Target: the RelE/StbE family addiction module toxin from Eubacteriales. MRFKVRINPVAIADMQEIKAYITEDNPEAAEKMGTAIYSKIEKLADFPEMGVSLGAKINIKTDYHFLVCGVYLIFYKIEGEFVSVYRILNGVRDYLSILFSDELSKDLKSNYLQPSQMWRLSRSPGMSAEPMAERSPAT

Starting binder: DEERARVLVNRTPLNSDNPEYFLYVLPLDPESLKEFKLGDESIIEALKRGEKVEVTHTDGNTKYRVTAIKLPQ

A model of the two together, with the target as the first chain:
């Protein structure tokens, strides 16, 4: 049984920001990183459990898993017949605050329905329209 | 099987600003792309060239804008 792999619009924006950041210095490296990230994501169709269970790792109740690709973490959930990628974040960031903000507590599956509202909530106390984490120099 | 492409498909209802993105690995031929209404020969050739393609698709009472692009390997 193959899962359908869907990617939240916020994660698409995360990917675009990652590639834009790397492209400023090395367009070939940006292309390679983008390809590597998508290559990891596509495997979730056959192996949805291959990522690390975040709940087990930090001993809290959550359905998040993540894959590692270089310095980036690919956060996803297994949701019925879907594997849903929610965020792609630099691992040196405070990704727990990003994943478990007030917006996320209201965010069972509605992230696919309200991407502009999610960006607005993420920006209110000092975040730009683009996620600040995607500019991390660690990559 | 050896000629599979990584394709990112965006499906957006025309009456909302709420896109859905799906990642598929499939051959670029009419049979594989029929489900997305992307099986037309000119569309398949555009995908093979790495161009973004777009169709409008009605499913039930909802009209969708469907775009697709072949991602680099």
């Amino acid at each position: 049984m193959r899962f359908k792999v869907r990617i939240n619009p916020v994660a698409i924006a995360d990917m675009q920001e990652i590639k834009a950041y790397i492209t400023e210095d090395n367009p070939e490296a940006a292309e390679k990183m983008g390809t590597a990230i998508y290559s990891k994501i596509e495997k979730l169709a056959d192996f949805p459990e291959m990522g690390v269970s975040l709940g087990a790792k930090i001993n809290i109740k959550t359905d998040y898993h993540f894959l590692v690709c270089g310095v980036y973490l690919i956060f996803y959930k297994i949701e019925g017949e879907f594997v849903s990628v929610y965020r792609i974040l630099n691992g040196v960031r405070d990704y727990l605050s990003i994943l478990f903000s007030d917006e996320l507590s209201k965010d069972l599956k509605s992230n696919y329905l309200q991407p502009s509202q999610m960006w607005r909530l993420s920006r209110s106390p000092g975040m730009s329209a683009e996620p600040m984490a995607e500019r991390s120099p660690a990559t | 099987d050896e000629e599979r492409a990584r394709v990112l498909v965006n499906r957006t209802p025309l009456n909302s600003d709420n896109p859905e993105y799906f990642l598929y690995v499939l051959p670029l031929d009419p049979e594989s792309l029929k489900e997305f209404k992307l099986g037309d020969e000119s569309i398949i050739e555009a995908l093979k060239r790495g161009e973004k393609v777009e169709v409008t698709h009605t499913d039930g009472n909802t009209k969708y804008r469907v775009t697709a692009i072949k991602l680099p390997q």

Every structure and every verdict on binding below is computed from a modelled interface, not measured in a laboratory.

### Step 1: positions 18 and 19

The first step makes two changes to the binder: N to I at position 18 and P to Q at position 19. Both sit in a loop. N18 only grazes the target's P115, while P19 rests against the target's P9.

When N18I and P19Q are introduced, the complex with the target is predicted to be far weaker, so the starting binder remains the best design so far. I18 now only brushes the target's S116, and Q19 touches P9 and W119 lightly. Elsewhere, the binder's E20 gains a salt bridge with the target's R6, but this doesn't rescue the pair. Losing the snug contact between two prolines may be part of the cost.

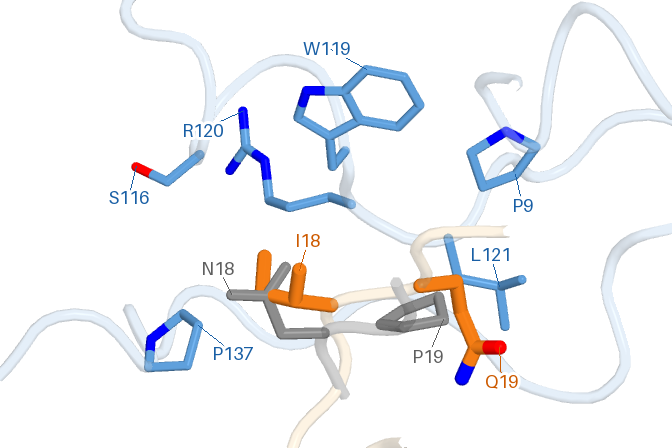
Close-up of N18I and P19Q, with the old side chains gray, the new ones orange and target residues, including P9, S116 and W119, blue. Dashes in these pictures mark polar contacts in a single prediction; the text counts only contacts that most of the models share.

### Step 2: positions 23 and 71

Next come L to P at position 23 and L to A at position 71. L23 lies in the binder's second strand, pairing backbone to backbone with the target's V5 and nestling against Y38, I41 and E42. L71, in a loop near the end of the chain, leans on Y38 too.

So here's the deal with the L23P and L71A variant: it is predicted to bind the target much worse, and it is set aside. The model no longer settles on a trustworthy arrangement, so there are no new contacts to read. Proline is a poor fit for a paired strand, which probably hurts, though the smaller A71 may contribute.

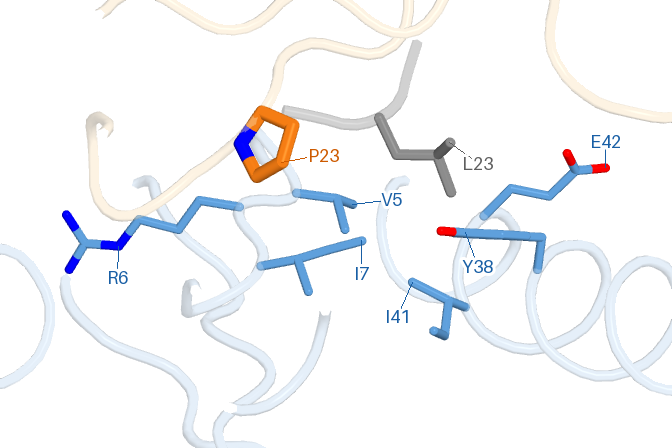
Close-up of L23P, with the target's V5, Y38, I41 and E42 among the residues drawn.

### Step 3: positions 18 and 21

This step tries N to V at position 18 and Y to R at position 21. N18 is still the loop residue grazing P115. Y21, in the second strand, pairs its backbone with the target's I7 and lays its side chain against I7, P9 and I12.

As for N18V and Y21R, the binder is expected to end up binding far worse, and the best design so far is unchanged. Its placement on the target can't be trusted. A likely reason is that a charged arginine suits this greasy patch less well than an aromatic ring.

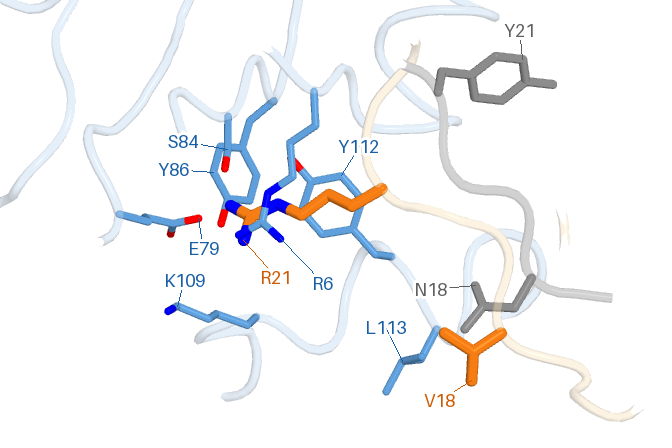
Close-up of Y21R and N18V, with the target's R6, Y86 and Y112 among the residues drawn.

### Step 4: positions 28 and 72

Here the changes are L to K at position 28 and P to K at position 72, both in loops. L28 has no lasting contact with the target, and P72 sits against the target's E31.

When L28K and P72K are introduced, the complex with the target is predicted to be tighter. Both changes are carried forward in the new best design so far. K28 forms a salt bridge with the target's D46, despite lying near the positive R2, and K72 forms one with E31. The binder's R4 also now pairs with E42, and its D29 with R2. The likely theme is opposite charges meeting, but the two changes can't be credited separately.

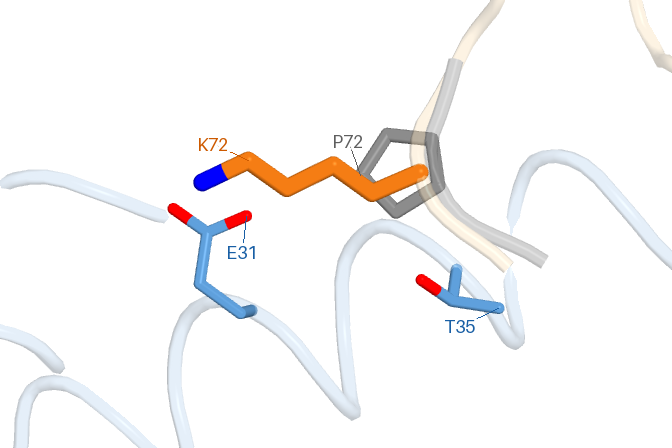
Close-up of P72K, with the target's E31 and T35 drawn.

### Step 5: positions 18 and 32

The changes are N to L at position 18 and S to Q at position 32. N18 now has no lasting contact, and S32, in the binder's helix, only skims the target's K4.

So here's the deal with the N18L and S32Q variant: it is predicted to bind the target worse, and neither change is kept. L18 finds no steady partner, and Q32 still only skims K4. The contacts don't explain the drop.

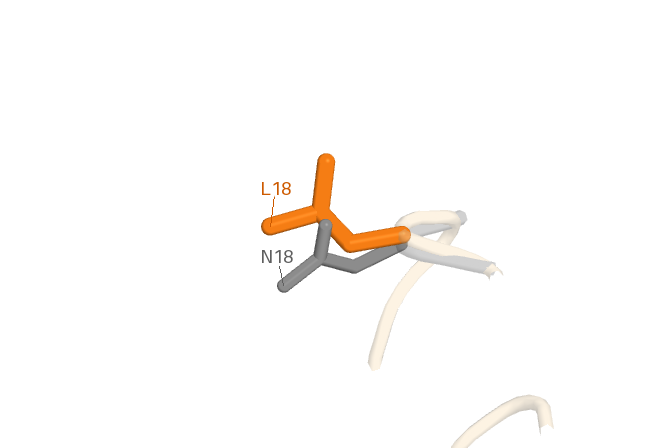
Close-up of N18L, with no target residue close enough to be drawn.

### Step 6: positions 24 and 32

S to Q at position 32 returns, this time with Y to L at position 24. Y24, in the second strand, meets K4 only in passing, as S32 does.

As for Y24L and S32Q, the binder is expected to end up binding better, and both changes join the best design so far. Q32 now rests firmly against K4, perhaps because glutamine is longer than serine and still polar. L24 has no steady contact, and the binder's F22 loses its touch on the target's F82. Since S32Q also appeared in the weaker step 5, its partner evidently matters.

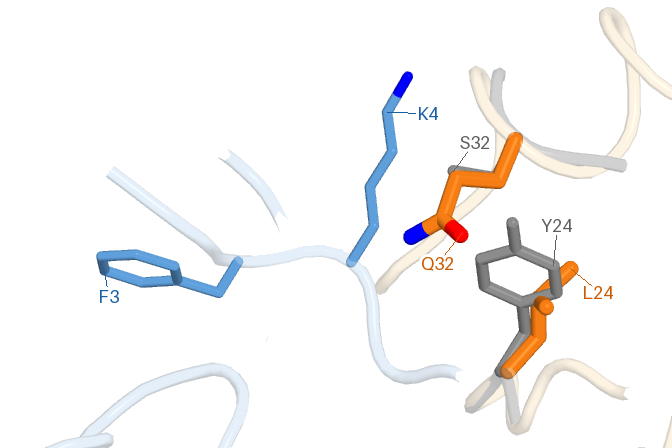
Close-up of S32Q and Y24L, with the target's F3 and K4 drawn.

### Step 7: positions 21 and 23

Two neighbors in the second strand change: Y to I at position 21 and L to N at position 23. Y21 still covers I7, P9 and I12, and L23 still touches V5, Y38, I41 and E42. Both pair with the target through their backbones.

When Y21I and L23N are introduced, the complex with the target is predicted to be far weaker, and the best design so far stands. No dependable pose emerges. Isoleucine is greasy but lacks the aromatic ring, and asparagine is polar where leucine was not; either could plausibly hurt.

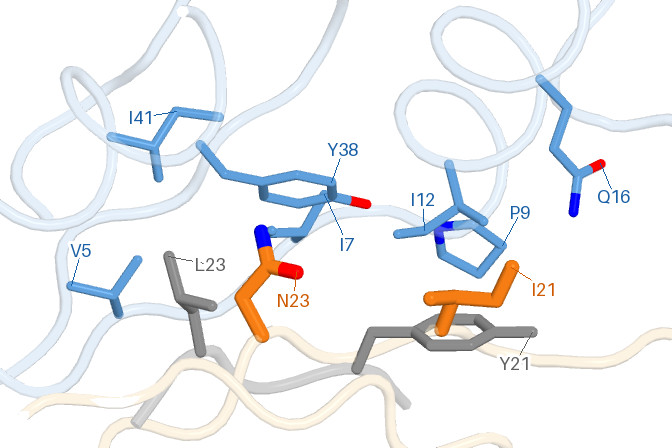
Close-up of Y21I and L23N, with the target's V5, I7, P9, Y38 and I41 among the residues drawn.

### Step 8: positions 19 and 29

Now P to F at position 19 meets D to E at position 29. P19 touches the target's P9 only lightly in this design, while D29, also in a loop, holds a salt bridge with R2.

So here's the deal with the P19F and D29E variant: it is predicted to bind the target much worse, and it is dropped. The modelled pose is unreliable. Glutamate keeps the negative charge, so the bulky phenylalanine is the more natural suspect, but this pair can't prove it.

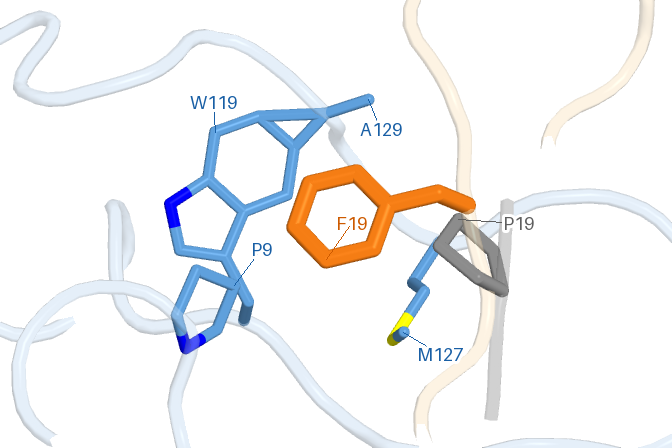
Close-up of P19F, with the target's P9, W119, M127 and A129 drawn.

### Step 9: positions 6 and 17

The changes are R to A at position 6 and D to N at position 17. R6, in the binder's first strand, lies along the target's Y38 and S39 and forms a salt bridge with E42. D17, in a loop, has no steady contact.

As for R6A and D17N, the binder is expected to end up binding far worse, so nothing carries forward. The model can't place it with any assurance. Alanine has neither the length nor the charge to replace arginine's bond to E42, which is the likelier cause.

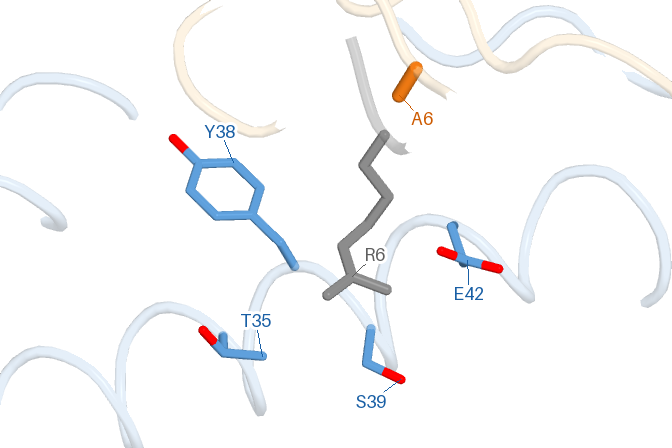
Close-up of R6A, with the target's T35, Y38, S39 and E42 drawn.

### Step 10: positions 6 and 28

Two positive residues become negative: R to E at position 6 and K to E at position 28. R6 bridges to the target's E42, and K28 to D46.

When R6E and K28E are introduced, the complex with the target is predicted to be far weaker, and the best design so far is unchanged. The pose is again uncertain. Both changes set negative charge near negative charge, so repulsion is a reasonable inference.

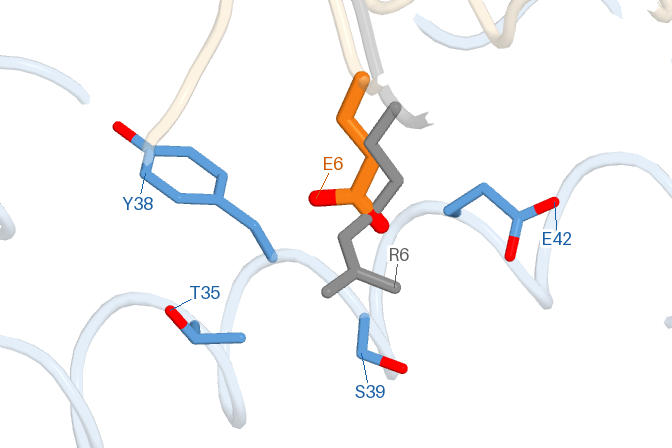
Close-up of R6E, with the target's T35, Y38, S39 and E42 drawn.

### Step 11: positions 17 and 72

Next are D to F at position 17 and K to V at position 72. D17 touches nothing steadily. K72 now makes a hydrogen bond from its backbone to the target's T35.

So here's the deal with the D17F and K72V variant: it is predicted to bind the target much worse, and both changes are discarded. The model offers no firm pose, and the earlier contacts don't explain so large a drop.

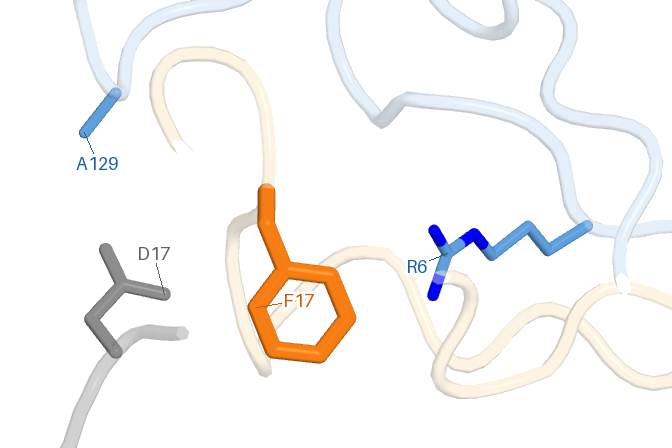
Close-up of D17F, with the target's R6 and A129 drawn.

### Step 12: positions 32 and 71

This step pairs Q to R at position 32 with L to E at position 71. Q32 rests on the target's K4, and L71 on Y38.

As for Q32R and L71E, the binder is expected to end up binding far worse, and the best design so far stays put. Its pose is not reliable. Arginine brings positive charge toward a lysine, and glutamate puts charge where a greasy side chain met an aromatic one; both look unfavorable.

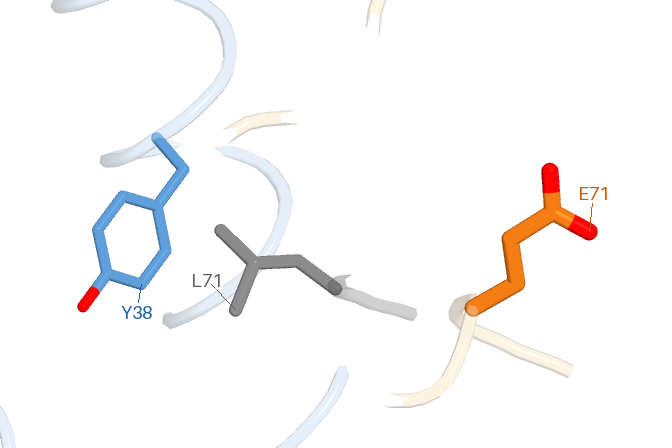
Close-up of L71E, with the target's Y38 drawn.

### Step 13: positions 29 and 32

D to E at position 29 returns, alongside Q to K at position 32. D29 bridges to the target's R2, and Q32 rests on K4.

When D29E and Q32K are introduced, the complex with the target is predicted to be far weaker, so neither is kept. E29 preserves the bridge to R2. K32's side chain hydrogen-bonds to the backbone of the target's F3 but lies close to the positive R2, and the binder's K28 loses its bridge to D46. Crowding positive charges together may be the problem.

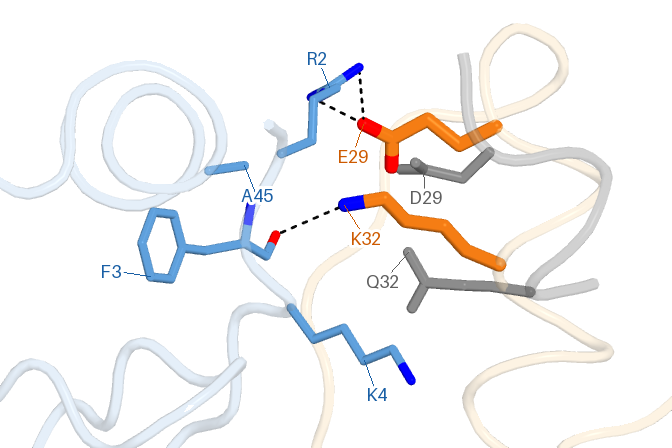
Close-up of Q32K and D29E, with the target's R2, F3, K4 and A45 drawn.

### Step 14: positions 21 and 23

The strand neighbors change again: Y to Q at position 21 and L to I at position 23. Y21 covers I7, P9 and I12, and L23 reaches V5, Y38, I41 and E42.

So here's the deal with the Y21Q and L23I variant: it is predicted to bind the target much worse, and it goes no further. No trustworthy pose results. Isoleucine is close to leucine in size and greasiness, so the loss of tyrosine's ring seems the likelier culprit, though the pair leaves this open.

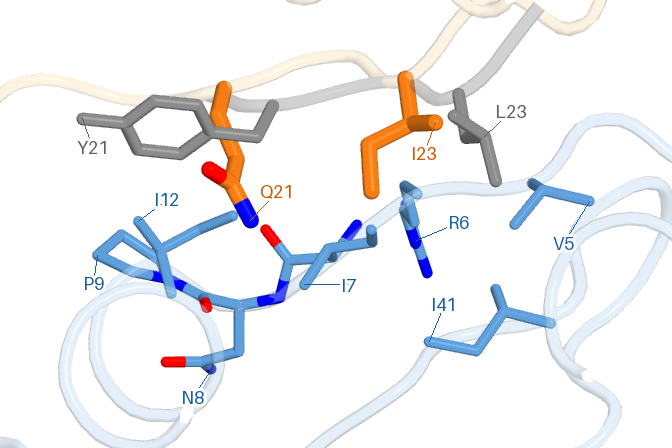
Close-up of Y21Q and L23I, with the target's V5, I7, P9, I12 and I41 among the residues drawn.

### Step 15: positions 25 and 35

The changes are V to R at position 25 and E to K at position 35. V25, in the second strand, sits against the target's E42. E35, in the helix, forms a salt bridge with K4.

As for V25R and E35K, the binder is expected to end up binding far worse, and the best design so far remains. The pose is too doubtful to interpret. K35 would face K4 with like charge, a plausible cause.

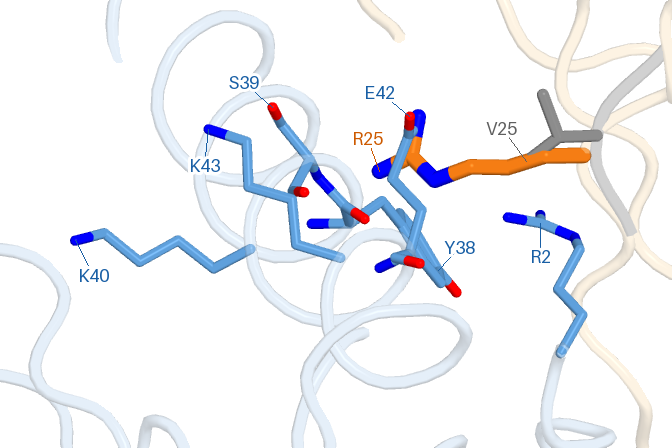
Close-up of V25R, with the target's Y38, E42 and K43 among the residues drawn.

### Step 16: positions 25 and 35

The same positions now take V to E at 25 and E to I at 35. The old residues have the same roles: V25 against E42, E35 bridged to K4.

When V25E and E35I are introduced, the complex with the target is predicted to be far weaker, and both are rejected. Again, the model finds no secure pose. E25 would bring negative charge to E42, and I35 can't form a salt bridge with K4, so either may contribute.

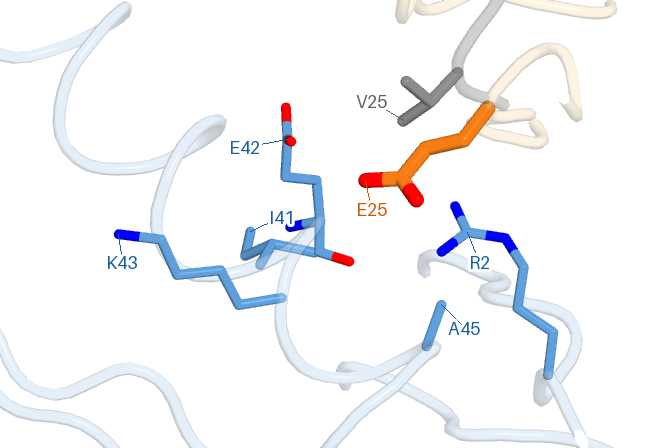
Close-up of V25E, with the target's I41, E42 and K43 among the residues drawn.

### Step 17: positions 6 and 35

Here R to H at position 6 joins E to S at position 35. R6 touches Y38 and S39 and bridges to E42, while E35 bridges to K4.

So here's the deal with the R6H and E35S variant: it is predicted to bind the target worse, and neither change is adopted. H6 still touches S39 and E42 but loses Y38 and the salt bridge, and S35 has no steady contact. Two lost charge pairs fit the result.

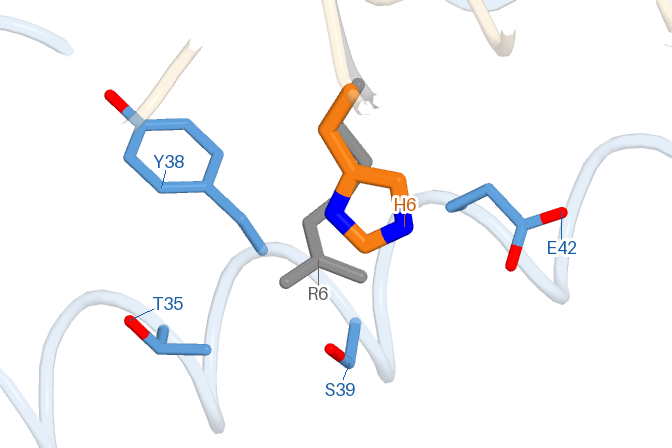
Close-up of R6H, with the target's T35, Y38, S39 and E42 drawn.

### What this target wants from a binder

The overall best is the design from step 6, carrying L28K, P72K, Y24L and S32Q. It is predicted to bind far more strongly than the starting binder.

Final binder: DEERARVLVNRTPLNSDNPEYFLLVLPKDPEQLKEFKLGDESIIEALKRGEKVEVTHTDGNTKYRVTAIKLKQ

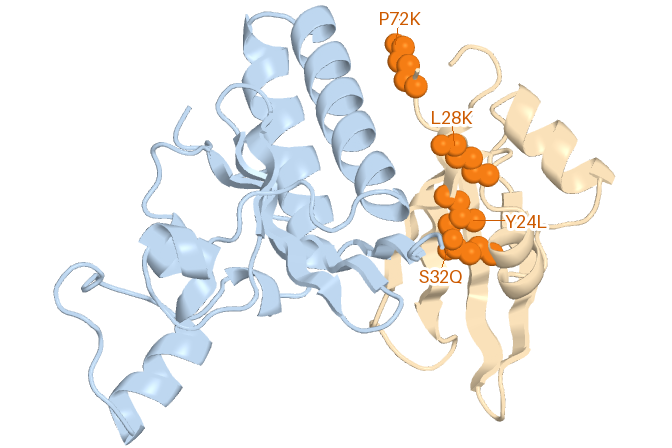
The whole final complex, with the target pale blue, the binder pale orange and the side chains that differ from the start as orange spheres.

The predictions favor a greasy core along the binder's second strand. Position 21 wants an aromatic ring over I7, P9 and I12: arginine, isoleucine and glutamine all fared badly there, though always with a second change. Position 23 favors leucine; proline and asparagine look unsuitable, while isoleucine was never tested alone. Keep valine at 25, where both charges failed in pairs, and leucine at 71.

Around that core, match charges. Position 6 favors a long, positive arginine facing E42, since alanine, glutamate and histidine all accompanied losses. Lysine at 28 suits D46, aspartate at 29 suits R2, and glutamate at 35 suits K4. Lysine at 72 arrived with a gain, but its side chain's role is less certain. Position 32 favors a polar, uncharged glutamine; avoid adding positive charge there, near R2 and K4.

Finally, be cautious in the loop at 17 to 19. Every change tried there accompanied a loss, even where the contacts were slight, but none was tested alone.